Substitutions in a nanobody designed against a Shewanella RelE family toxin

The target is a type II toxin-antitoxin system RelE family toxin from Shewanella.

Target sequence: MALSVNWSNSARRQLKAIDTKFKSAILADIDLLSNKQTTGLDICKMMKAKDTFRIRVGDYRIVFVYTRTEPKAIYIEAIGSRGDVYK

Starting nanobody, the binder, numbered sequentially along its chain: QVQLQESGGGLVQAGGSLRLSCAAAGRTDAIKALGWFRQAPGKEREFVGTMIWSSGSTYYADSVKGRFIISRDNAKNTVYLQMNSLKPEDTAVYYCAAEDRFARGSTDYQYWGQGTQVTVSS

Co-folded model of the target and the binder:
């Protein structure tokens, strides 16, 4: 059973700015995450934030919150490039 | 571990239509996305569009959006590229390609077909 996926306004804007090939790869990883098919995902827990995780996809990072208590859900907070130091 | 076979290429007049097929075999449970690339002579290979395997959602390069449609036969491991309103600049070798769901941290497509030629004459 798939988890619900919720998007911050910031994450939605960031996704729209990404070239379609890389956007599709990001969305494919989020789809796998929502189906709990995480074996192949490059997930890292963020130590300074409760229930906050990061998926690495190429040069991109997907920052999400996962609530393990009911109702279980995924909250996509931000999508950024490793090279976004120039922003 | 995933074998891809394209078919359906050929010669077509500008304004015409053509449908390419991609049959997937082997470890098809490893497919995260299955899509299409093309390469014209003297140019780099370019992304055309893809289907996310689990959801069926499709995404297209701007150059083909509205003209090309990716679909899938759910009874078979076959993906199609319906190409409409073809232009001479669509002339290329078209490749079917798949992303491996277990290639951690990658945006690369790991499995490739041999390609099929599409030629659009004016």
């Amino acid at each position: 059973m798939a988890l619900s996926v919720n998007w911050s306004n910031s994450a939605r804007r960031q996704l729209k700015a990404i070239d379609t090939k890389f956007k599709s790869a990001i969305l494919a990883d989020i789809d796998l995450l929502s189906n709990k098919q995480t074996t192949g995902l490059d997930i890292c827990k963020m130590m300074k934030a409760k229930d906050t995780f990061r998926i690495r996809v190429g040069d991109y990072r997907i920052v999400f919150v996962y609530t393990r208590t009911e109702p279980k859900a995924i909250y996509i907070e931000a999508i950024g490039s490793r090279g976004d130091v120039y922003k | 571990q995933v074998q891809l076979q394209e078919s359906g290429g050929g010669l077509v007049q500008a304004g015409g239509s053509l449908r390419l097929s991609c049959a997937a075999a082997g470890r098809t449970d490893a497919i995260k996305a299955l899509g299409w690339f093309r390469q014209a002579p003297g140019k780099e290979r370019e992304f055309v569009g893809t289907m996310i395997w689990s959801s069926g959602s499709t995404y297209y390069a701007d150059s083909v959006k509205g003209r090309f449609i990716i679909s899938r036969d759910n009874a078979k491991n076959t993906v199609y590229l319906q190409m409409n309103s073809l232009k001479p600049e669509d002339t290329a070798v078209y490749y079917c390609a798949a992303e491996d769901r277990f290639a951690r941290g990658s945006t690369d497509y790991q499995y490739w077909g041999q390609g099929t030629q599409v030629t659009v004459s004016s």

All structures and binding outcomes here are predictions from modeled complexes, not measurements.

Trial 1 made G105->S and T107->V in CDR3 of the starting design, which served as the first template. With this pair, the complex was predicted to be far less stable. The serine kept the glycine's backbone hydrogen bond to target G58 and added bonds to target D42 and R56. Valine touched the same target residues as threonine had: F22, A25 and V57. Binder R101 slipped away from target Q37, but these contacts did not explain so large a loss.

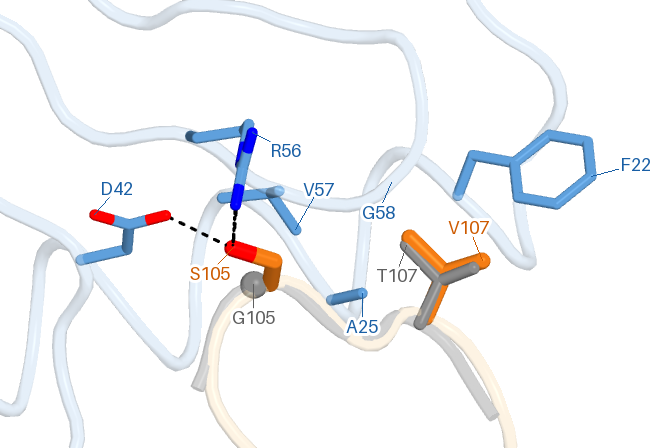
G105->S and T107->V near target F22, A25, D42, R56, V57 and G58, with old side chains in gray, new ones in orange and target residues in blue. Only one of the repeated predictions is pictured each time, with dashes for its possible hydrogen bonds; only those that persist from model to model count as bonds in the text.

Trial 2 combined S55->N in CDR2 with T107->A. The predicted consequence for complex formation was a gain, and this design became the template. Serine had only grazed target D31, whereas the longer asparagine lay against it and formed a hydrogen bond, as an amide readily does with a carboxylate. The small alanine gave up target A25 but stayed with F22 and V57. Neither substitution was tested alone, so the gain belonged to the pair.

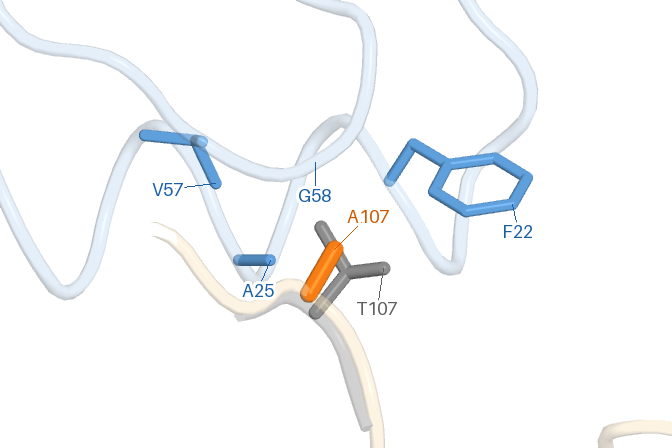
T107->A beside target F22, A25, V57 and G58.

Trial 3 introduced Y59->N in CDR2 and F102->H in CDR3. In their presence, predicted binding was greatly diminished. The tyrosine had rested across S24 and L27 on a target helix, while asparagine hydrogen-bonded to S24 and no longer reached L27. Histidine only brushed the target loop at T39 and G40, where phenylalanine had leaned on T39. Binder R101 gained a hydrogen bond to target Q37, but the new polar contacts apparently could not make up for what was lost.

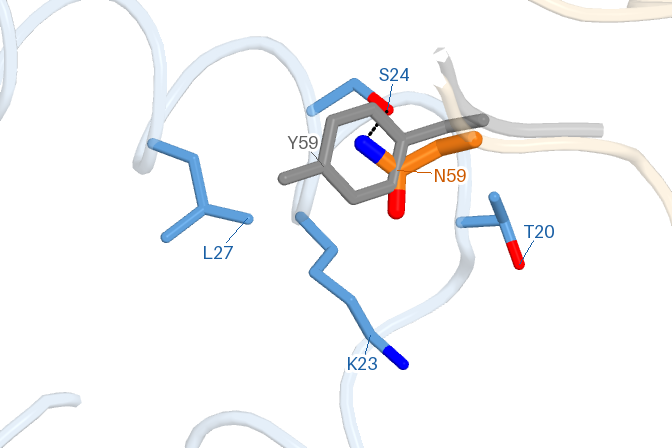
Y59->N beside target T20, K23, S24 and L27.

Trial 4 paired Y59->I with R101->K in CDR3. This variant was predicted to bind about as well as the template and was not carried forward. Isoleucine sat against target K23 and S24, leaving L27, and lysine kept target L32 but not Q37. Elsewhere, binder I52 and E99 picked up target S24, and E99 also met A25. Binder F37 and Y109 left target K21, and binder A107 left F22. The gains and losses may have roughly canceled.

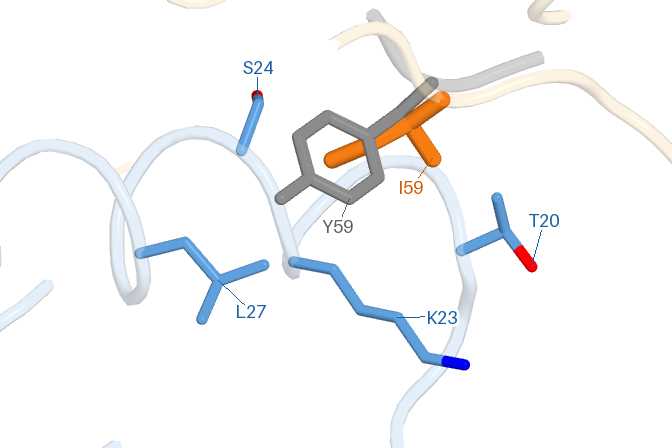
Y59->I beside target T20, K23, S24 and L27.

Trial 5 made Y109->F alone, in CDR3. With it, the modeled complex was less stable. Tyrosine had lain against target K21, but phenylalanine found no lasting contact. The two differ only by a hydroxyl, so that group probably helped the ring reach or stay beside the lysine.

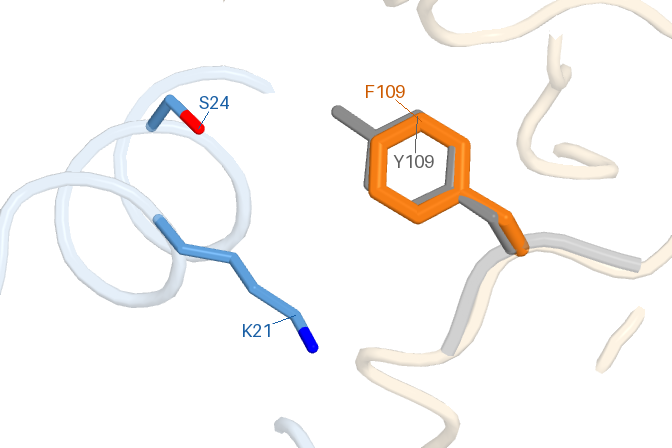
Y109->F near target K21 and S24.

Trial 6 made A33->L in CDR1 and A107->T, restoring the original threonine. The computed effect on binding was a gain, and the pair entered the template. Alanine 33 had made no steady contact, whereas leucine reached S24, A25 and A28 on the target helix. Such small residues leave room for a larger nonpolar partner, which may have helped. The threonine retained target F22 and V57 and hydrogen-bonded through its backbone to target K21, while binder R104 added a backbone bond to target G40. The trial could not divide the credit between the substitutions.

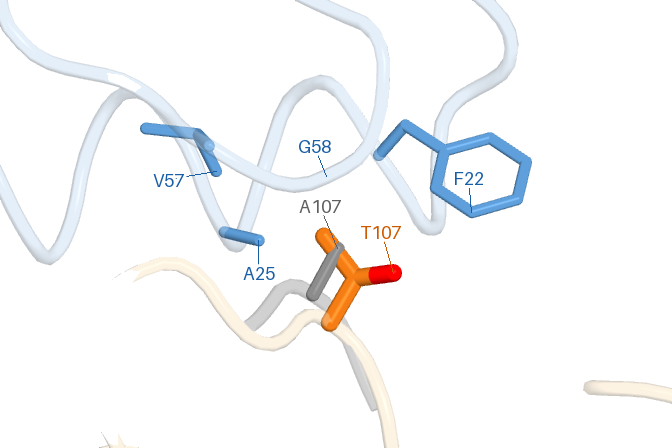
A107->T beside target F22, A25, V57 and G58.

Trial 7 introduced Y59->F and Y109->D. With both present, predicted binding fell sharply. The nanobody took a different pose, in which position 59 left target S24 and L27 for a patch around W7 and I76. The aspartate abandoned target K21 and only skimmed T69. Although opposite charges can attract, an acid here did not hold on to the lysine. Changing both tyrosines together seemed to unsettle the original pose.

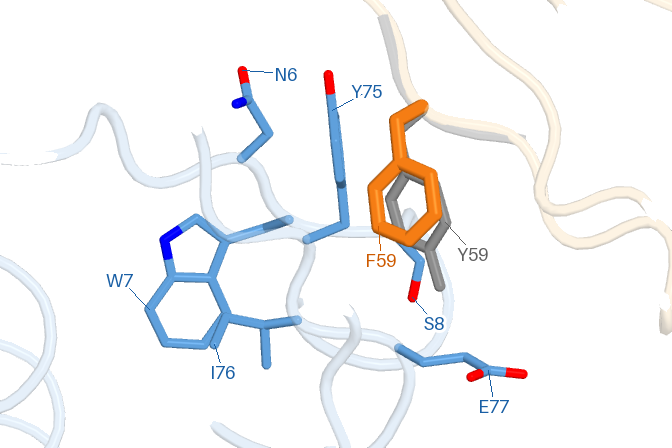
Y59->F with target N6, W7, S8, Y75, I76 and E77, the template laid onto the variant's pose.

Trial 8 tested F102->S. The variant showed no real gain or loss in predicted binding, and the template stood. Serine lost the ring's contact with target T39 and just grazed G40, while binder R101 formed a hydrogen bond to target Q37. The ring thus seemed to contribute little, which cast suspicion on Y59->N for the loss in trial 3.

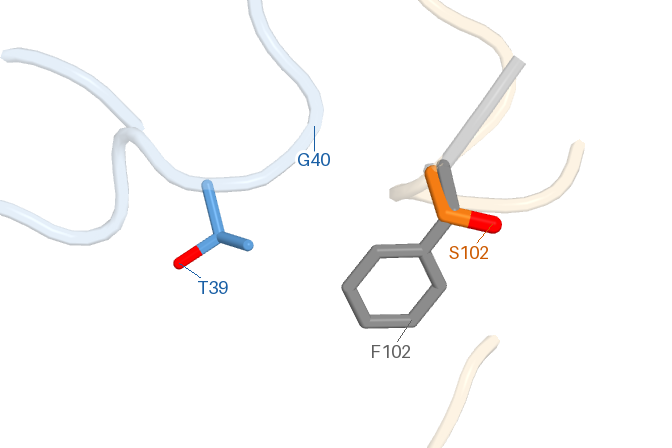
F102->S beside target T39 and G40.

Trial 9 combined Y59->E with R101->P. The complex was expected to be far less stable with them. No reliable pose emerged, so nothing could be said about what replaced the tyrosine's contacts with target S24 and L27 or the arginine's with target L32. A charge beside a leucine could be costly, and proline could have distorted CDR3, but both explanations remained guesses.

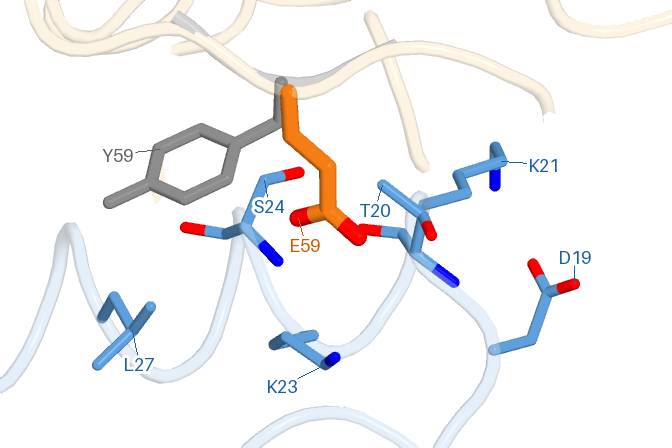
Y59->E near target D19, T20, K21, K23, S24 and L27, the variant laid onto the template's pose.

Trial 10 made R101->S and T107->M, and the predicted result was a loss in binding. Serine was too short to do more than brush target L32 and G40. Methionine spread over target F22, A25, I26, V57, G58 and Y60, but the backbone bond to target K21 disappeared. Binder L33 also lost target S24, and binder Y109 lost K21. The extra bulk may have displaced its neighbors, though the shortening at 101 could also have been responsible.

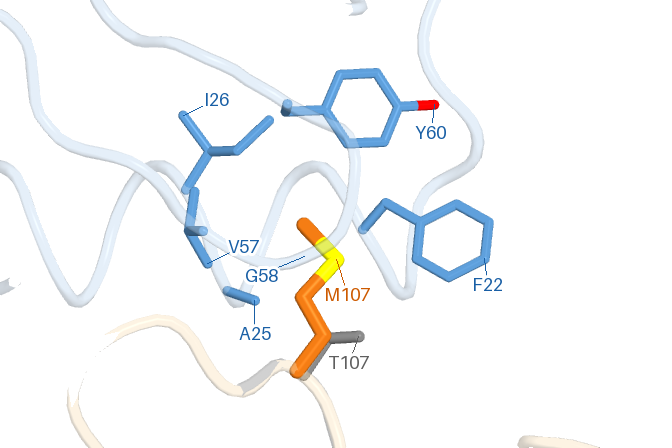
T107->M among target F22, A25, I26, V57, G58 and Y60.

Trial 11 tested T107->W alone. In its presence, modeled binding was diminished. Tryptophan covered target F22, A25, V57 and G58, but position 107 lost its backbone bond to target K21, and binder R104 lost its own to target G40. Together with the methionine result, this suggested that a large residue here kept CDR3 from seating closely.

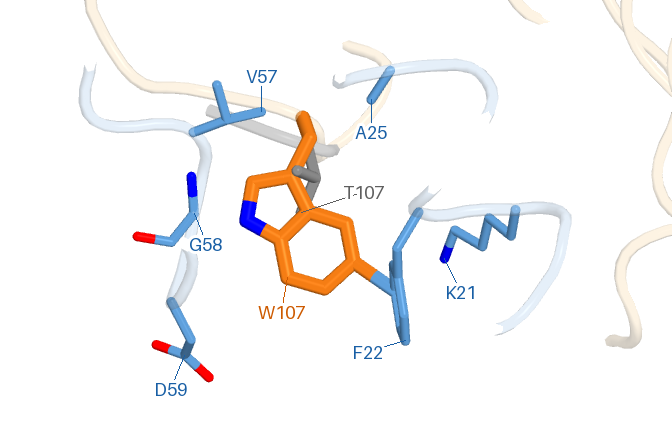
T107->W among target K21, F22, A25, V57, G58 and D59.

Trial 12 made E99->I in CDR3. This variant was predicted to bind better and was kept as the template. Glutamate had only just reached target A25, and isoleucine made no steady target contact, so the contacts did not explain the gain. Removing a poorly paired charge near the interface, or giving the loop better internal support, were possible reasons.

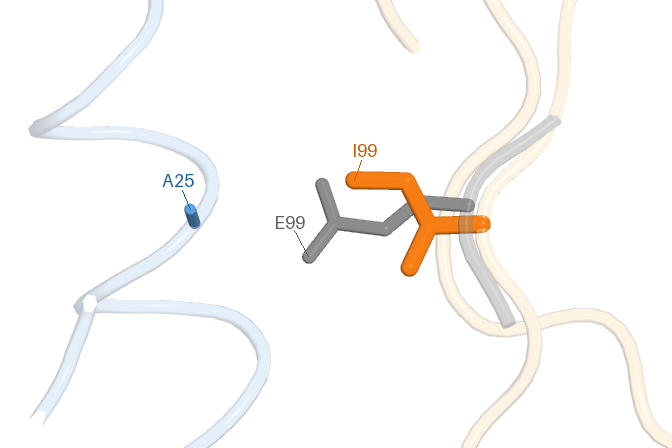
E99->I near target A25.

Trial 13 tried F102->N. With it, the complex was predicted to be about as stable as before, and phenylalanine stayed. Asparagine traded the contact with target T39 for a faint touch on T39 and G40. As with serine, a small polar residue seemed to serve about as well as the ring.

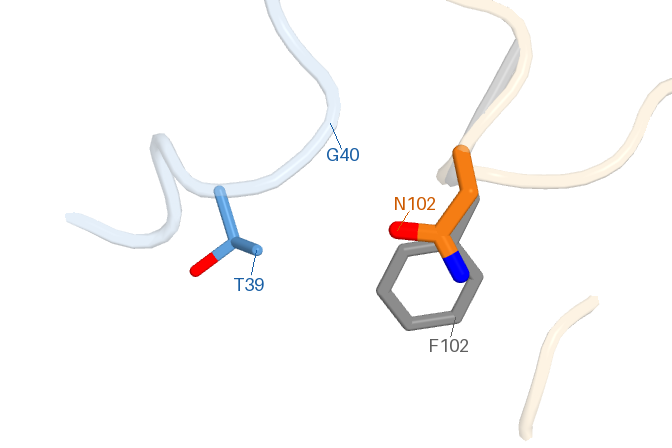
F102->N beside target T39 and G40.

Trial 14 made Y59->K alone, and its computed effect was a loss in binding. Lysine moved from the tyrosine's place on target S24 and L27 toward T20 and K23, bringing like charges together. Binder T50 gained a hydrogen bond to target S24, but binder L33 lost target A28 and binder Y109 lost K21. Since isoleucine had also left L27 in trial 4 without a net cost, the charge or the lost nonpolar bulk seemed a likelier cause than that contact alone.

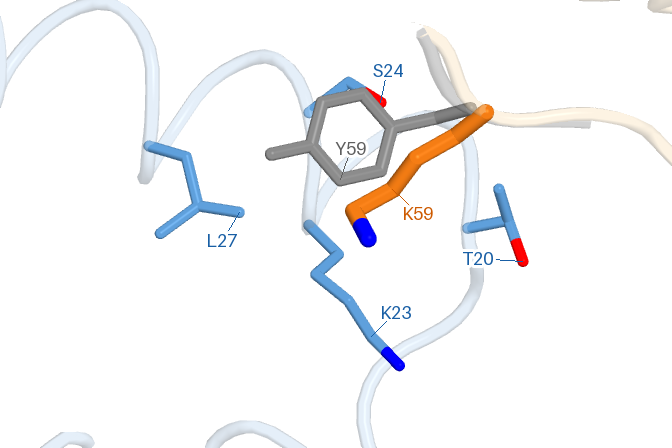
Y59->K beside target T20, K23, S24 and L27.

Trial 15 introduced N55->Q. Predicted binding appeared essentially unaffected, and the template kept asparagine. Glutamine, longer by one carbon, lost the hydrogen bond to target D31 and only skimmed that residue. The bond was apparently dispensable in this template, a reason for caution in crediting it with the gain in trial 2.

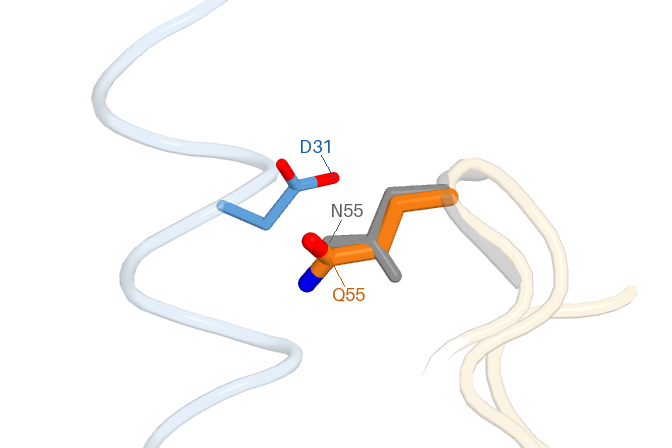
N55->Q beside target D31.

Trial 16 paired Y59->N with R104->K in CDR3. The variant was predicted to bind worse and was dropped. Arginine had lain along target G40 and D42, formed a salt bridge with D42 and bonded through its backbone to target R56. Lysine preserved only the hydrogen bonds to the backbone of target G40 and L41, so a positive charge alone did not reproduce the hold of arginine's broad guanidinium group. Asparagine touched target T20 and again bonded to S24 without reaching L27, and binder Y109 lost target K21. Either substitution could have contributed.

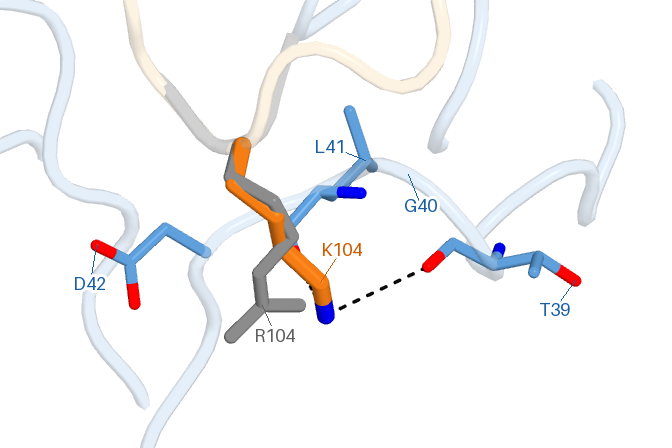
R104->K beside target T39, G40, L41 and D42.

Trial 17 made T50->L in CDR2 and R104->P. With these, the predicted complex was far less stable, and no pose could be trusted. Threonine had been only marginally in touch with target S24, whereas arginine had gripped the target loop from G40 to D42. Proline offers neither a charge nor a backbone NH, making it a plausible cause, although crowding by the leucine could not be excluded.

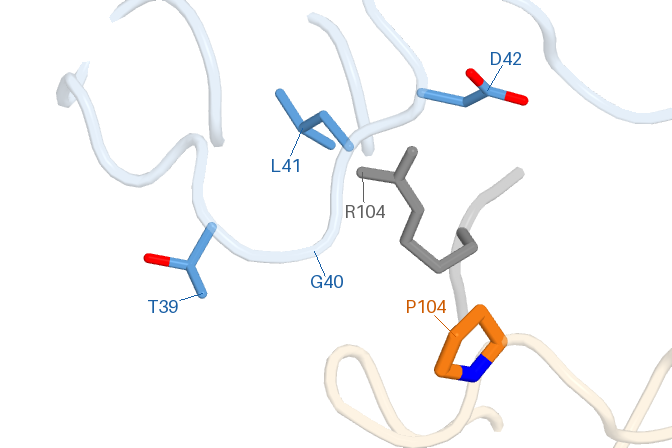
R104->P near target T39, G40, L41 and D42, the variant laid onto the template's pose.

The best design overall came from trial 12 and differed from the start by A33->L, S55->N and E99->I, with position 107 back at threonine. It was predicted to bind far better than the starting nanobody, and its interface was modeled with confidence.

Final sequence: QVQLQESGGGLVQAGGSLRLSCAAAGRTDAIKLLGWFRQAPGKEREFVGTMIWSNGSTYYADSVKGRFIISRDNAKNTVYLQMNSLKPEDTAVYYCAAIDRFARGSTDYQYWGQGTQVTVSS

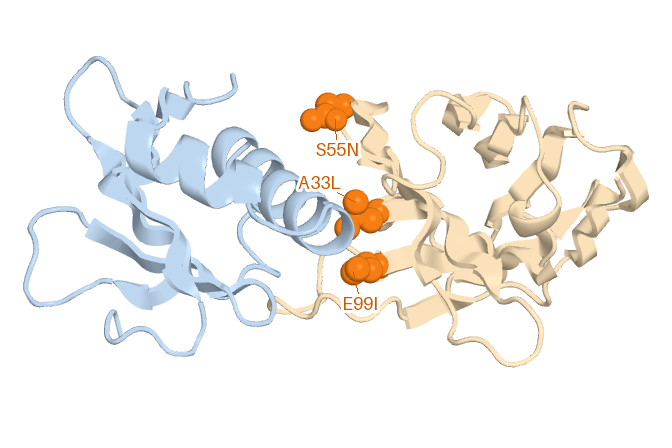
The whole final complex, with the target in pale blue, the binder in pale orange and side chains that differ from the start as orange spheres.

For this target, the predictions favor broad, mostly nonpolar cover of the helix running from T20 to L32. Binder L33, I52 and Y59 covered its middle, around target S24, A25, L27 and A28. Binder F37, F47 and Y109 gathered around target K21, with tyrosine preferred over phenylalanine at 109. Toward the acidic end, binder K32 formed a salt bridge with target D29 and binder S54 bonded to D31, though neither was varied, and binder R101 rested on target L32.

In CDR3, the predictions favor keeping arginine at 104 for the target's G40 to D42 loop, glycine at 105 against target G58, and a compact threonine or alanine at 107 beside target F22 and V57. They prefer isoleucine to glutamate at 99, and leave some freedom at 102 and between asparagine and glutamine at 55. They argue against charged or small polar residues at 59, bulky ones at 107 and, on the evidence of paired substitutions only, proline at 101 or 104 and serine at 105 together with valine at 107.